# Substitutions in an antibody Fv against a MYND-type domain

An aspartate on a short helix sits at the center of this site, its carboxylate facing the antibody's heavy-chain loops. It belongs to the target, a MYND-type domain-containing protein from Eisenbacteria bacterium.

Target sequence: MADTSSWVHCAICGKSIVYGKAYYLCSVSTCNRKRLTYRFCTPDCWDAHVADKNHRNAECIEETAPPR

Starting Fv: VH: EVQLQQSGAELVKPGASVKLSCTASGFTIRYYGIHWVKQRPEQGLEWIGRIFQSPRSTKYDPKFQGKATITADTSSNTAYLQLSSLTSEDTAVYYCARGSRLEYWGQGTTLTVSS VL: DIVLTQSQKFMSTSVGDRVSVTCKASQNVKNLLAWYQQKPGQSPKALIYSASNRQSGVPDRFTGSGSGTDFTLTISNVQSEDLAEYFCQQGFSTPLTFGGGTKLEIK

The predicted pose of the binder on its target:
Amino acid sequence: MADTSSWVHCAICGKSIVYGKAYYLCSVSTCNRKRLTYRFCTPDCWDAHVADKNHRNAECIEETAPPR
Amino acid sequence: EVQLQQSGAELVKPGASVKLSCTASGFTIRYYGIHWVKQRPEQGLEWIGRIFQSPRSTKYDPKFQGKATITADTSSNTAYLQLSSLTSEDTAVYYCARGSRLEYWGQGTTLTVSS
Amino acid sequence: DIVLTQSQKFMSTSVGDRVSVTCKASQNVKNLLAWYQQKPGQSPKALIYSASNRQSGVPDRFTGSGSGTDFTLTISNVQSEDLAEYFCQQGFSTPLTFGGGTKLEIK
Repeated sequence: MADTSSWVHCAICGKSIVYGKAYYLCSVSTCNRKRLTYRFCTPDCWDAHVADKNHRNAECIEETAPPR
Repeated sequence: EVQLQQSGAELVKPGASVKLSCTASGFTIRYYGIHWVKQRPEQGLEWIGRIFQSPRSTKYDPKFQGKATITADTSSNTAYLQLSSLTSEDTAVYYCARGSRLEYWGQGTTLTVSS
Repeated sequence: DIVLTQSQKFMSTSVGDRVSVTCKASQNVKNLLAWYQQKPGQSPKALIYSASNRQSGVPDRFTGSGSGTDFTLTISNVQSEDLAEYFCQQGFSTPLTFGGGTKLEIK
């Protein structure tokens, strides 16, 4: 069984978000719902999406990716 | 009506330090990253680094590590760039900009380092 | 660091013409490429983000195209006020980096 470190991919840059590592979410509900959640690998990518969405009062939420 | 107002021109001697400011209006720096960019006529634009207040995070281009210190004061809605051990290589125009897309820019601050 | 190369340092054109400014990235930056205009004596102004999306208030004669490593800013129906320097910038990874710029002169 092959071991993979990649959980999901960043919504902005497409880079891997690694199991057990920090990743980032947006506080704005249209970007952070159970059925549609944009995940970001860095605060920089989260901040880029703020500009793309023209969010006014978005906050960056740090989370930990699930374990393998 | 997003605006970034930068502090005035500086003339300083080599070896000194300087602190440049960037005051935001039309938004709060609590929710947006503030970036600093150096411009010299023959060397173009160089990203220095950026600061976020949420999460609290500061990042630099490695070549400015030890030279530049970026801080912010949310209560005054102002970001700062401090440059230490100034040399003639630090003579430039310094811009602040909002967001990782660098979508809004301040007017720039001219720093001249002269003996 | 990701190097962005704008091979044309100077370009000359006439009002009404179509001109293209190119930018080549040293590695794949996907669509995370922006274009900026800087007029003499002014700060940079954002034109294009994510390779092809116009910033608010930018005339539609400015269009961006490309992905990966090869990008183009096209200015159609060039106007005299388009006299400026144009820079590409990548937002794929830190440090953020800029192209060397292309100065557009209007005859």

Every structure here was modeled, and every verdict on binding is a prediction drawn from those models, not a measurement.

Antibody residues carry H: or L: for the heavy or light chain, while target residues have no prefix. Numbering is sequential along each chain. Each design was made from, and compared with, the best so far, called the incumbent.

In the starting model, that aspartate, Asp47, was hydrogen-bonded to H:Gly33 and H:Ser100. Around it, Asp44 paired with H:Arg50 and H:Lys59, Asp52 with H:Arg101, and Glu59 with H:Arg30. The light chain covered the stretch from Ile12 to Lys15.

## Design 1: H:S54L/H:P55L

Leucines replaced two neighbors in CDR-H2: H:Ser54, which grazed Trp46, Glu59 and Cys60, and H:Pro55, which rested against Pro43 and Cys60. The calculation strongly disfavored the pair. No reliable pose emerged, so contacts could not explain the result, though added bulk or the loss of proline's rigidity may have disturbed the loop.

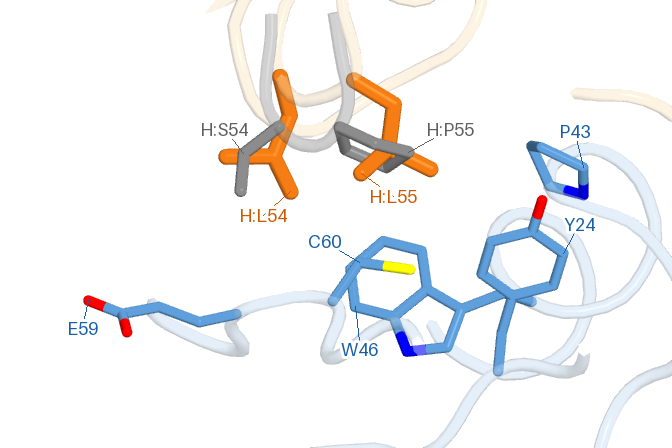
H:S54L and H:P55L are shown with old side chains in gray, new ones in orange, and the target's Tyr24, Pro43, Trp46, Glu59 and Cys60 in blue. These views use one predicted model apiece and draw its polar contacts as dashes; some don't hold up in repeat predictions, and the text doesn't count them.

## Design 2: H:G33K/H:F52T

H:Gly33 in CDR-H1, whose backbone bonded to Asp47, became lysine. H:Phe52 in CDR-H2, which lay over Pro43, Asp44 and Asp47, became threonine. This design was expected to be a much weaker binder, and it could not be placed with confidence. Lysine might seem to suit an acidic helix, but it may have had no room here.

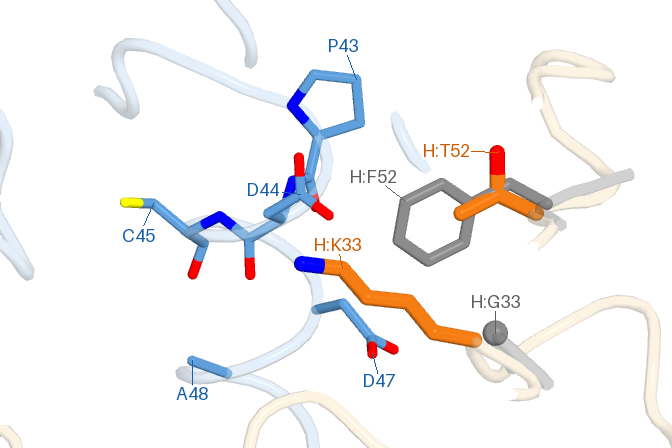
H:G33K and H:F52T are laid onto the earlier pose beside Pro43, Asp44, Cys45, Asp47 and Ala48.

## Design 3: L:K30R/L:L96F

Arginine replaced L:Lys30 of CDR-L1, which brushed Cys13 and Gly14, and phenylalanine replaced L:Leu96 of CDR-L3, which had no lasting target contact. The design was favored by the calculation and became the incumbent. L:Arg30 hydrogen-bonded to the Cys13 backbone, and L:Phe96 reached Asp44. Either the guanidinium's hydrogen bonding or the ring's longer reach could have supplied the gain.

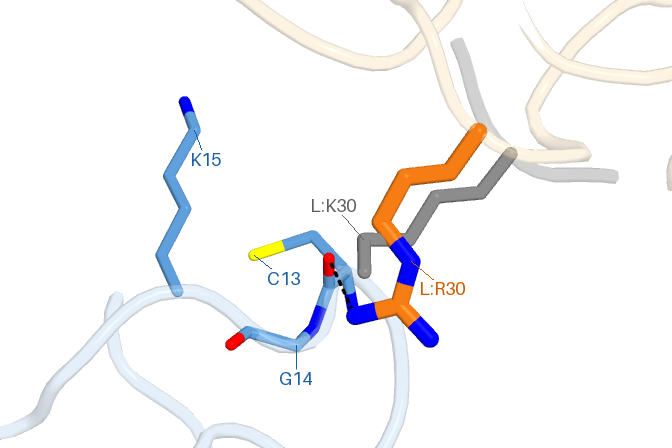
L:K30R is shown with Cys13, Gly14 and Lys15.

## Design 4: H:G33L

H:Gly33, the backbone partner of Asp47, was changed to leucine. A much weaker binder was expected. The leucine met Asp44 and Asp47, but H:Tyr32 lost its hold on Val50 and the His55 backbone, and H:Phe52 traded Asp44 for Trp46 and Cys60. The side chain apparently made space for itself at its neighbors' expense.

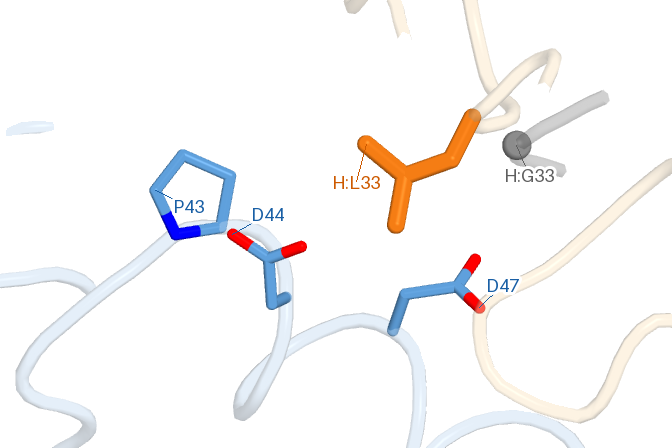
H:G33L is shown with Pro43, Asp44 and Asp47.

## Design 5: H:G99A

Alanine added a methyl group at H:Gly99, a CDR-H3 residue in only faint contact with Asp47. The calculation disfavored it. Alanine's own contact stayed faint, while H:Gly33 lost its bond to Asp47 and H:Tyr32 left Val50 and His55. H:Pro55 gained Tyr24, but the disturbance to CDR-H1 probably mattered more.

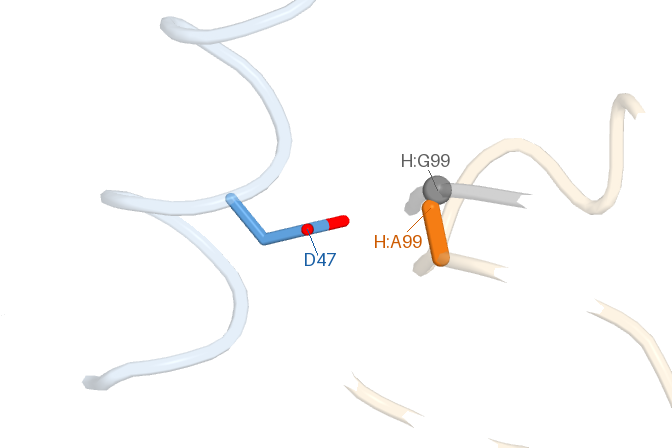
H:G99A appears next to Asp47.

## Design 6: L:F92M

L:Phe92 in CDR-L3, which leaned on Cys13 and Lys15 and bonded to Lys15 through its own backbone, became methionine. Predicted binding was about the same, and the incumbent stayed. Methionine reproduced those contacts, suggesting that a flexible hydrophobic chain could stand in for the aromatic ring.

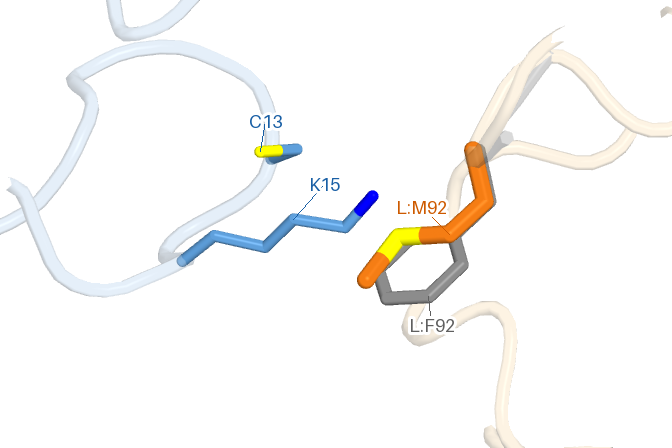
L:F92M is shown with Cys13 and Lys15.

## Design 7: H:Y31W/H:F52P

Tryptophan replaced H:Tyr31 of CDR-H1, which lay along Asn57 and Glu59, and proline replaced H:Phe52 over Pro43, Asp44 and Asp47. The combination was strongly disfavored by the calculation. H:Trp31 spread from Arg56 to Glu59 and hydrogen-bonded to Asn57, but H:Pro52 only skimmed Pro43, and H:Pro55 lost Cys60. Losses in CDR-H2 plausibly outweighed the broader contact at the rim, although tryptophan was never tested alone.

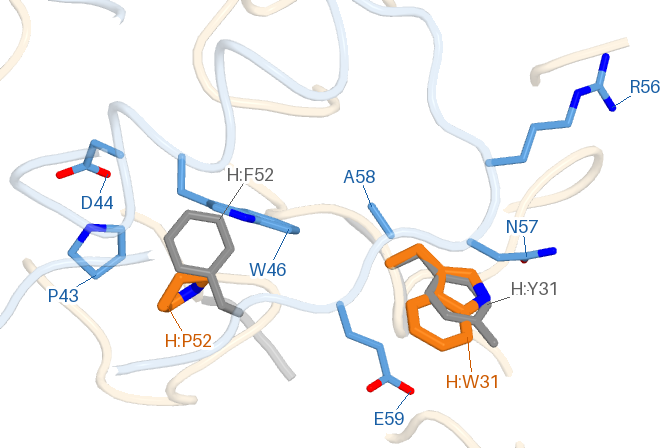
H:Y31W and H:F52P are shown with Pro43, Asp44, Trp46 and Arg56 through Glu59.

## Design 8: H:G33H

Histidine took the place of H:Gly33, where the backbone bonded to Asp47. The result was expected to be a far weaker binder. Modeling found no convincing pose, consistent with too little space for an imidazole ring between the loop and the helix.

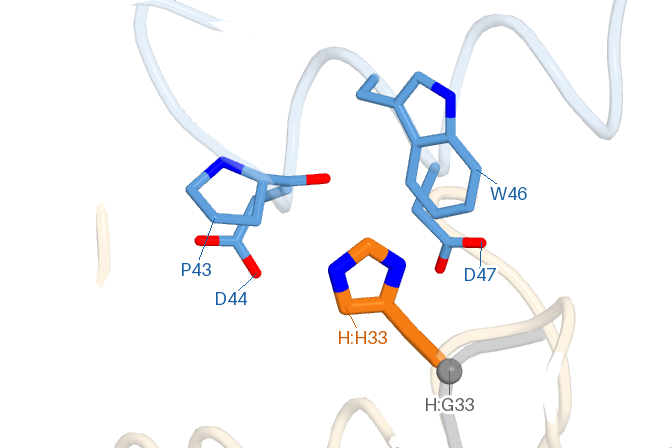
H:G33H is laid onto the earlier pose near Pro43, Asp44, Trp46 and Asp47.

## Design 9: H:F52I/L:Y49K

H:Phe52, against Pro43, Asp44 and Asp47, became isoleucine, and the framework residue L:Tyr49, against Asp52, became lysine. Expected to be a stronger binder, this design took over as incumbent. H:Ile52 fitted against Pro43, Trp46 and Asp47, while L:Lys49 formed a salt bridge with Asp52. Keeping hydrophobic cover while adding a complementary charge probably helped, but the contributions could not be separated.

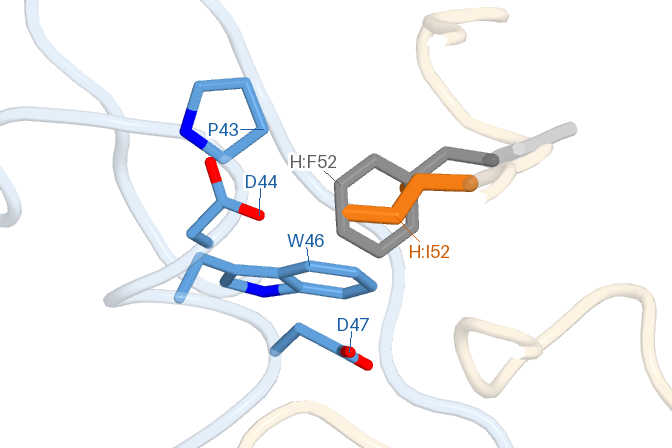
H:F52I is shown with Pro43, Asp44, Trp46 and Asp47.

## Design 10: H:S54D/L:F92G

Aspartate replaced H:Ser54, at the fringe of Trp46, Glu59 and Cys60, and glycine replaced L:Phe92, which covered Cys13 and Lys15. The calculation heavily disfavored this design and yielded no trustworthy pose. The new carboxylate may have repelled Glu59, and glycine may have both removed packing and loosened CDR-L3.

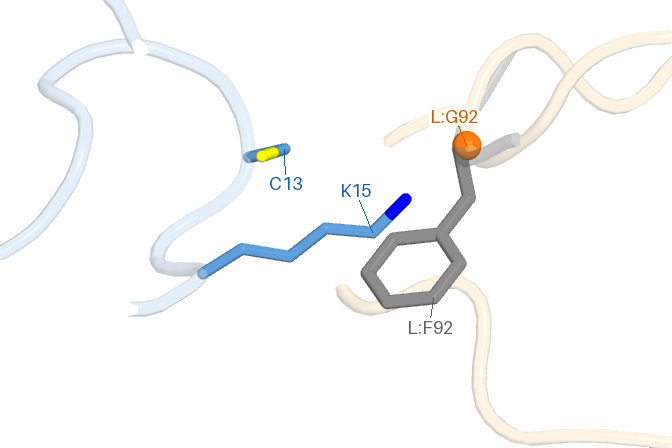
L:F92G is laid onto the earlier pose beside Cys13 and Lys15.

## Design 11: H:I52S/H:R101Y

H:Ile52, in contact with Pro43, Trp46 and Asp47, became serine. H:Arg101 of CDR-H3, which lay across Ala48 and Ala51 and paired with Asp52, became tyrosine. The expectation was a much weaker binder. Neither new residue held a steady contact, the pose shifted, and H:Lys59 lost its salt bridge to Asp44. Removing hydrophobic packing and a charge pair together likely left the helix poorly anchored.

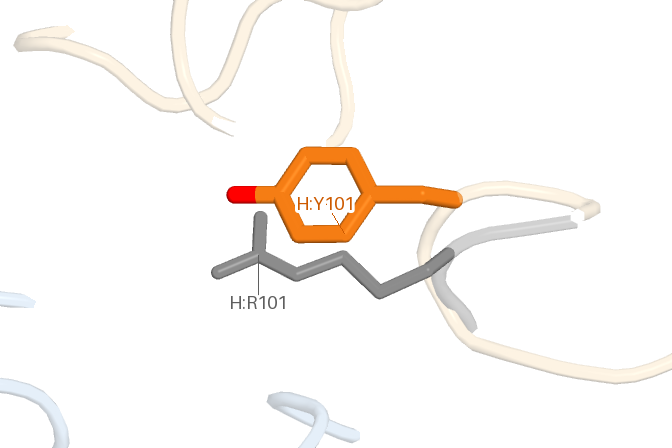
H:R101Y is shown with the old binder laid onto the new pose and no target residue near enough to draw.

## Design 12: H:P55F

Phenylalanine replaced H:Pro55, which in this incumbent sat against Cys60. The substitution was strongly disfavored by the calculation. The ring reached Tyr24, Pro43 and Cys60, while L:Arg30 lost a hydrogen bond to the Gly14 backbone. These contacts hardly explain so large a drop; proline's restraint on the loop may have been what mattered.

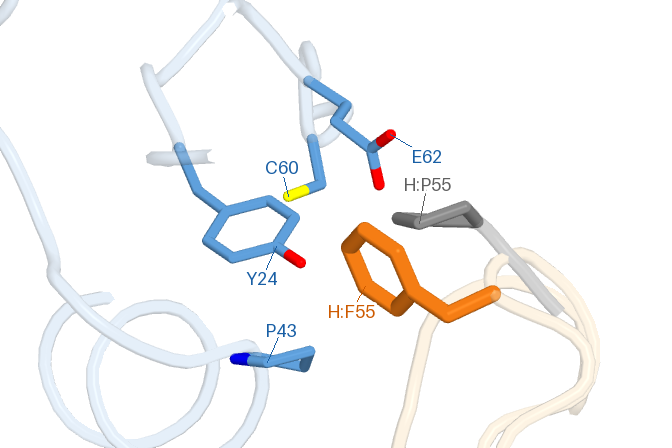
H:P55F is shown with Tyr24, Pro43, Cys60 and Glu62.

## Design 13: H:R50W/H:G99T

H:Arg50 of CDR-H2, salt-bridged to Asp44, became tryptophan, and H:Gly99, just within reach of Asp47, became threonine. This pair was expected to make a far weaker binder. No dependable complex was obtained. Tryptophan cannot form the salt bridge, and branched threonine may have crowded CDR-H3, so either could have been responsible.

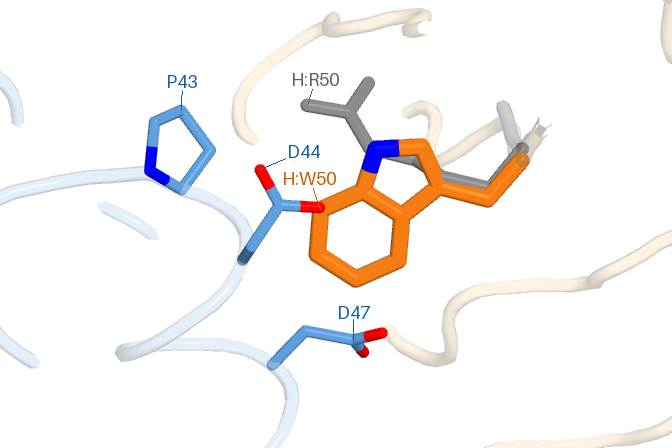
H:R50W is laid onto the earlier pose near Pro43, Asp44 and Asp47.

## Design 14: H:G99S

Serine replaced H:Gly99, with its marginal contact to Asp47. The calculation favored the change, making this the incumbent. H:Ser99 itself only grazed Asp47 and Ala51, but new packing appeared between H:Tyr32 and His55, H:Pro55 and Pro43, and H:Ser100 and Asp44. The benefit thus seemed indirect. Alanine had been disfavored, albeit in an earlier incumbent, so the hydroxyl may have settled the loops in a way a methyl could not.

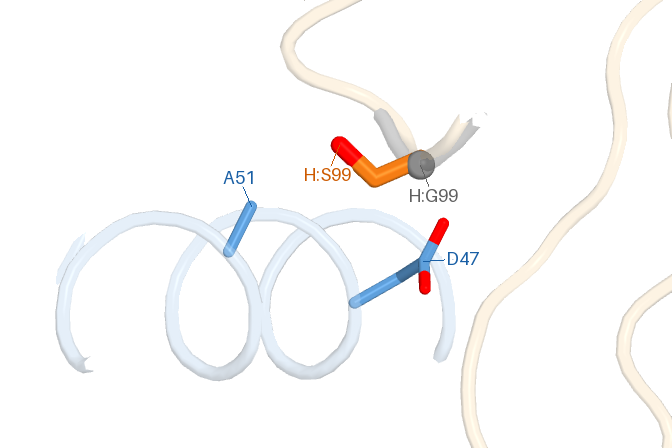
H:G99S appears with Asp47 and Ala51.

## Design 15: H:S100N

H:Ser100 of CDR-H3 became asparagine. The serine had nestled among Asp44, Asp47 and Ala48, bonding to the Asp44 backbone and, through both its side chain and backbone, to Asp47. A weaker binder was expected. Asparagine kept the packing and its backbone bond to Asp47 but lost the other hydrogen bonds, and H:Tyr32 and H:Pro55 gave up their recent gains. The longer amide probably could not match the hydroxyl's geometry.

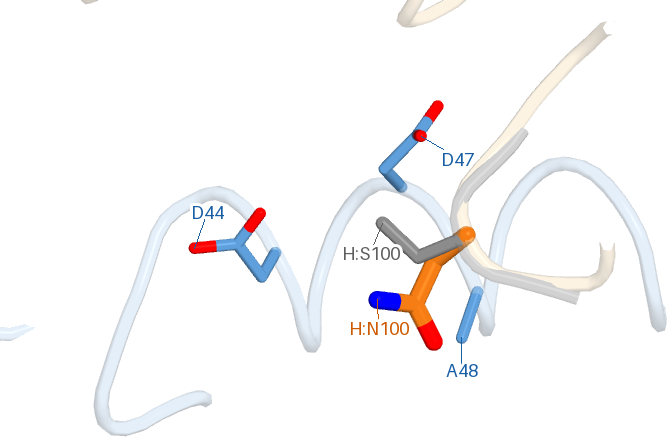
H:S100N is shown with Asp44, Asp47 and Ala48.

## Design 16: H:G33W/L:S93W

Tryptophans replaced H:Gly33, backbone-bonded to Asp47, and L:Ser93 of CDR-L3, which lightly touched Lys15. The calculation strongly disfavored the design, and its pose remained uncertain. Crowding at H:Trp33 would fit the other substitutions there, leaving the effect of L:Trp93 unknown.

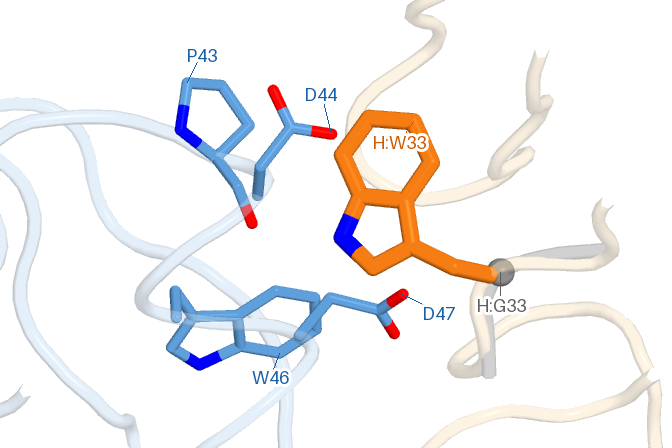
H:G33W is laid onto the earlier pose beside Pro43, Asp44, Trp46 and Asp47.

## Design 17: H:P55F/L:T94L

H:Pro55, now against Pro43 and Cys60, became phenylalanine, and L:Thr94 of CDR-L3, which brushed Asp44, became leucine. The design was expected to be a much weaker binder. H:Phe55 contacted Tyr24, Pro43, Trp46 and Cys60, and L:Leu94 pressed against Asp44, which lost its salt bridge with H:Lys59. As in design 12, wider packing apparently could not make up for losing proline.

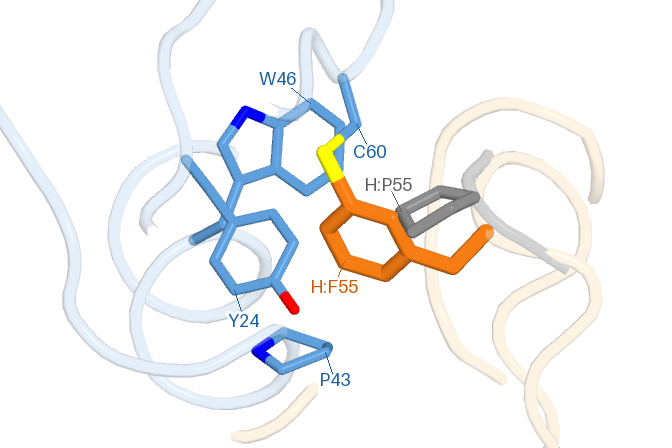
H:P55F is shown with Tyr24, Pro43, Trp46 and Cys60.

## The final design: H:F52I/H:G99S/L:K30R/L:Y49K/L:L96F

Design 14 was the best overall, carrying forward the substitutions of designs 3 and 9. It was expected to be a far stronger binder than the starting Fv, and its interface was modeled with confidence.

Final Fv: VH: EVQLQQSGAELVKPGASVKLSCTASGFTIRYYGIHWVKQRPEQGLEWIGRIIQSPRSTKYDPKFQGKATITADTSSNTAYLQLSSLTSEDTAVYYCARSSRLEYWGQGTTLTVSS VL: DIVLTQSQKFMSTSVGDRVSVTCKASQNVRNLLAWYQQKPGQSPKALIKSASNRQSGVPDRFTGSGSGTDFTLTISNVQSEDLAEYFCQQGFSTPFTFGGGTKLEIK

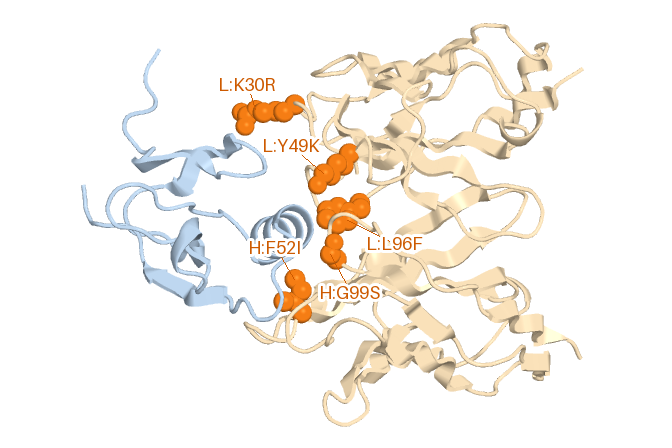
The final complex is shown with the target in pale blue, the binder in pale orange, and side chains that differ from the start as orange spheres.

## What this target wants from a binder

The predictions favored a close, polar fit around Asp47, which in the final model was hydrogen-bonded by the H:Gly33 backbone, H:His35 and H:Ser100. Small residues suited this center, with serine preferred over glycine at H:99 and over asparagine at H:100.

The surrounding acids were met by positive charges: H:Arg50 and H:Lys59 at Asp44, H:Arg101 and L:Lys49 at Asp52, and H:Arg30 at Glu59. Favored designs also kept a sizable hydrophobic residue at H:52, proline at H:55, and H:Tyr31 and H:Tyr32 along the target's loop from His55 to Glu59. Near Cys13, L:Arg30 bonded to the target backbone, L:Leu32 supplied packing, and L:92 accepted phenylalanine or methionine. The role of L:Phe96 was less clear, since its Asp44 contact was absent from the final model.

The predictions argued against replacing H:Gly33 or H:Pro55 with larger residues. With less certainty, because the substitutions came in pairs, they also argued against small residues at H:52 or L:92 and against trading salt-bridging arginines for aromatics. Extra contact from a bulky side chain was a poor bargain when the existing fit around the helix suffered.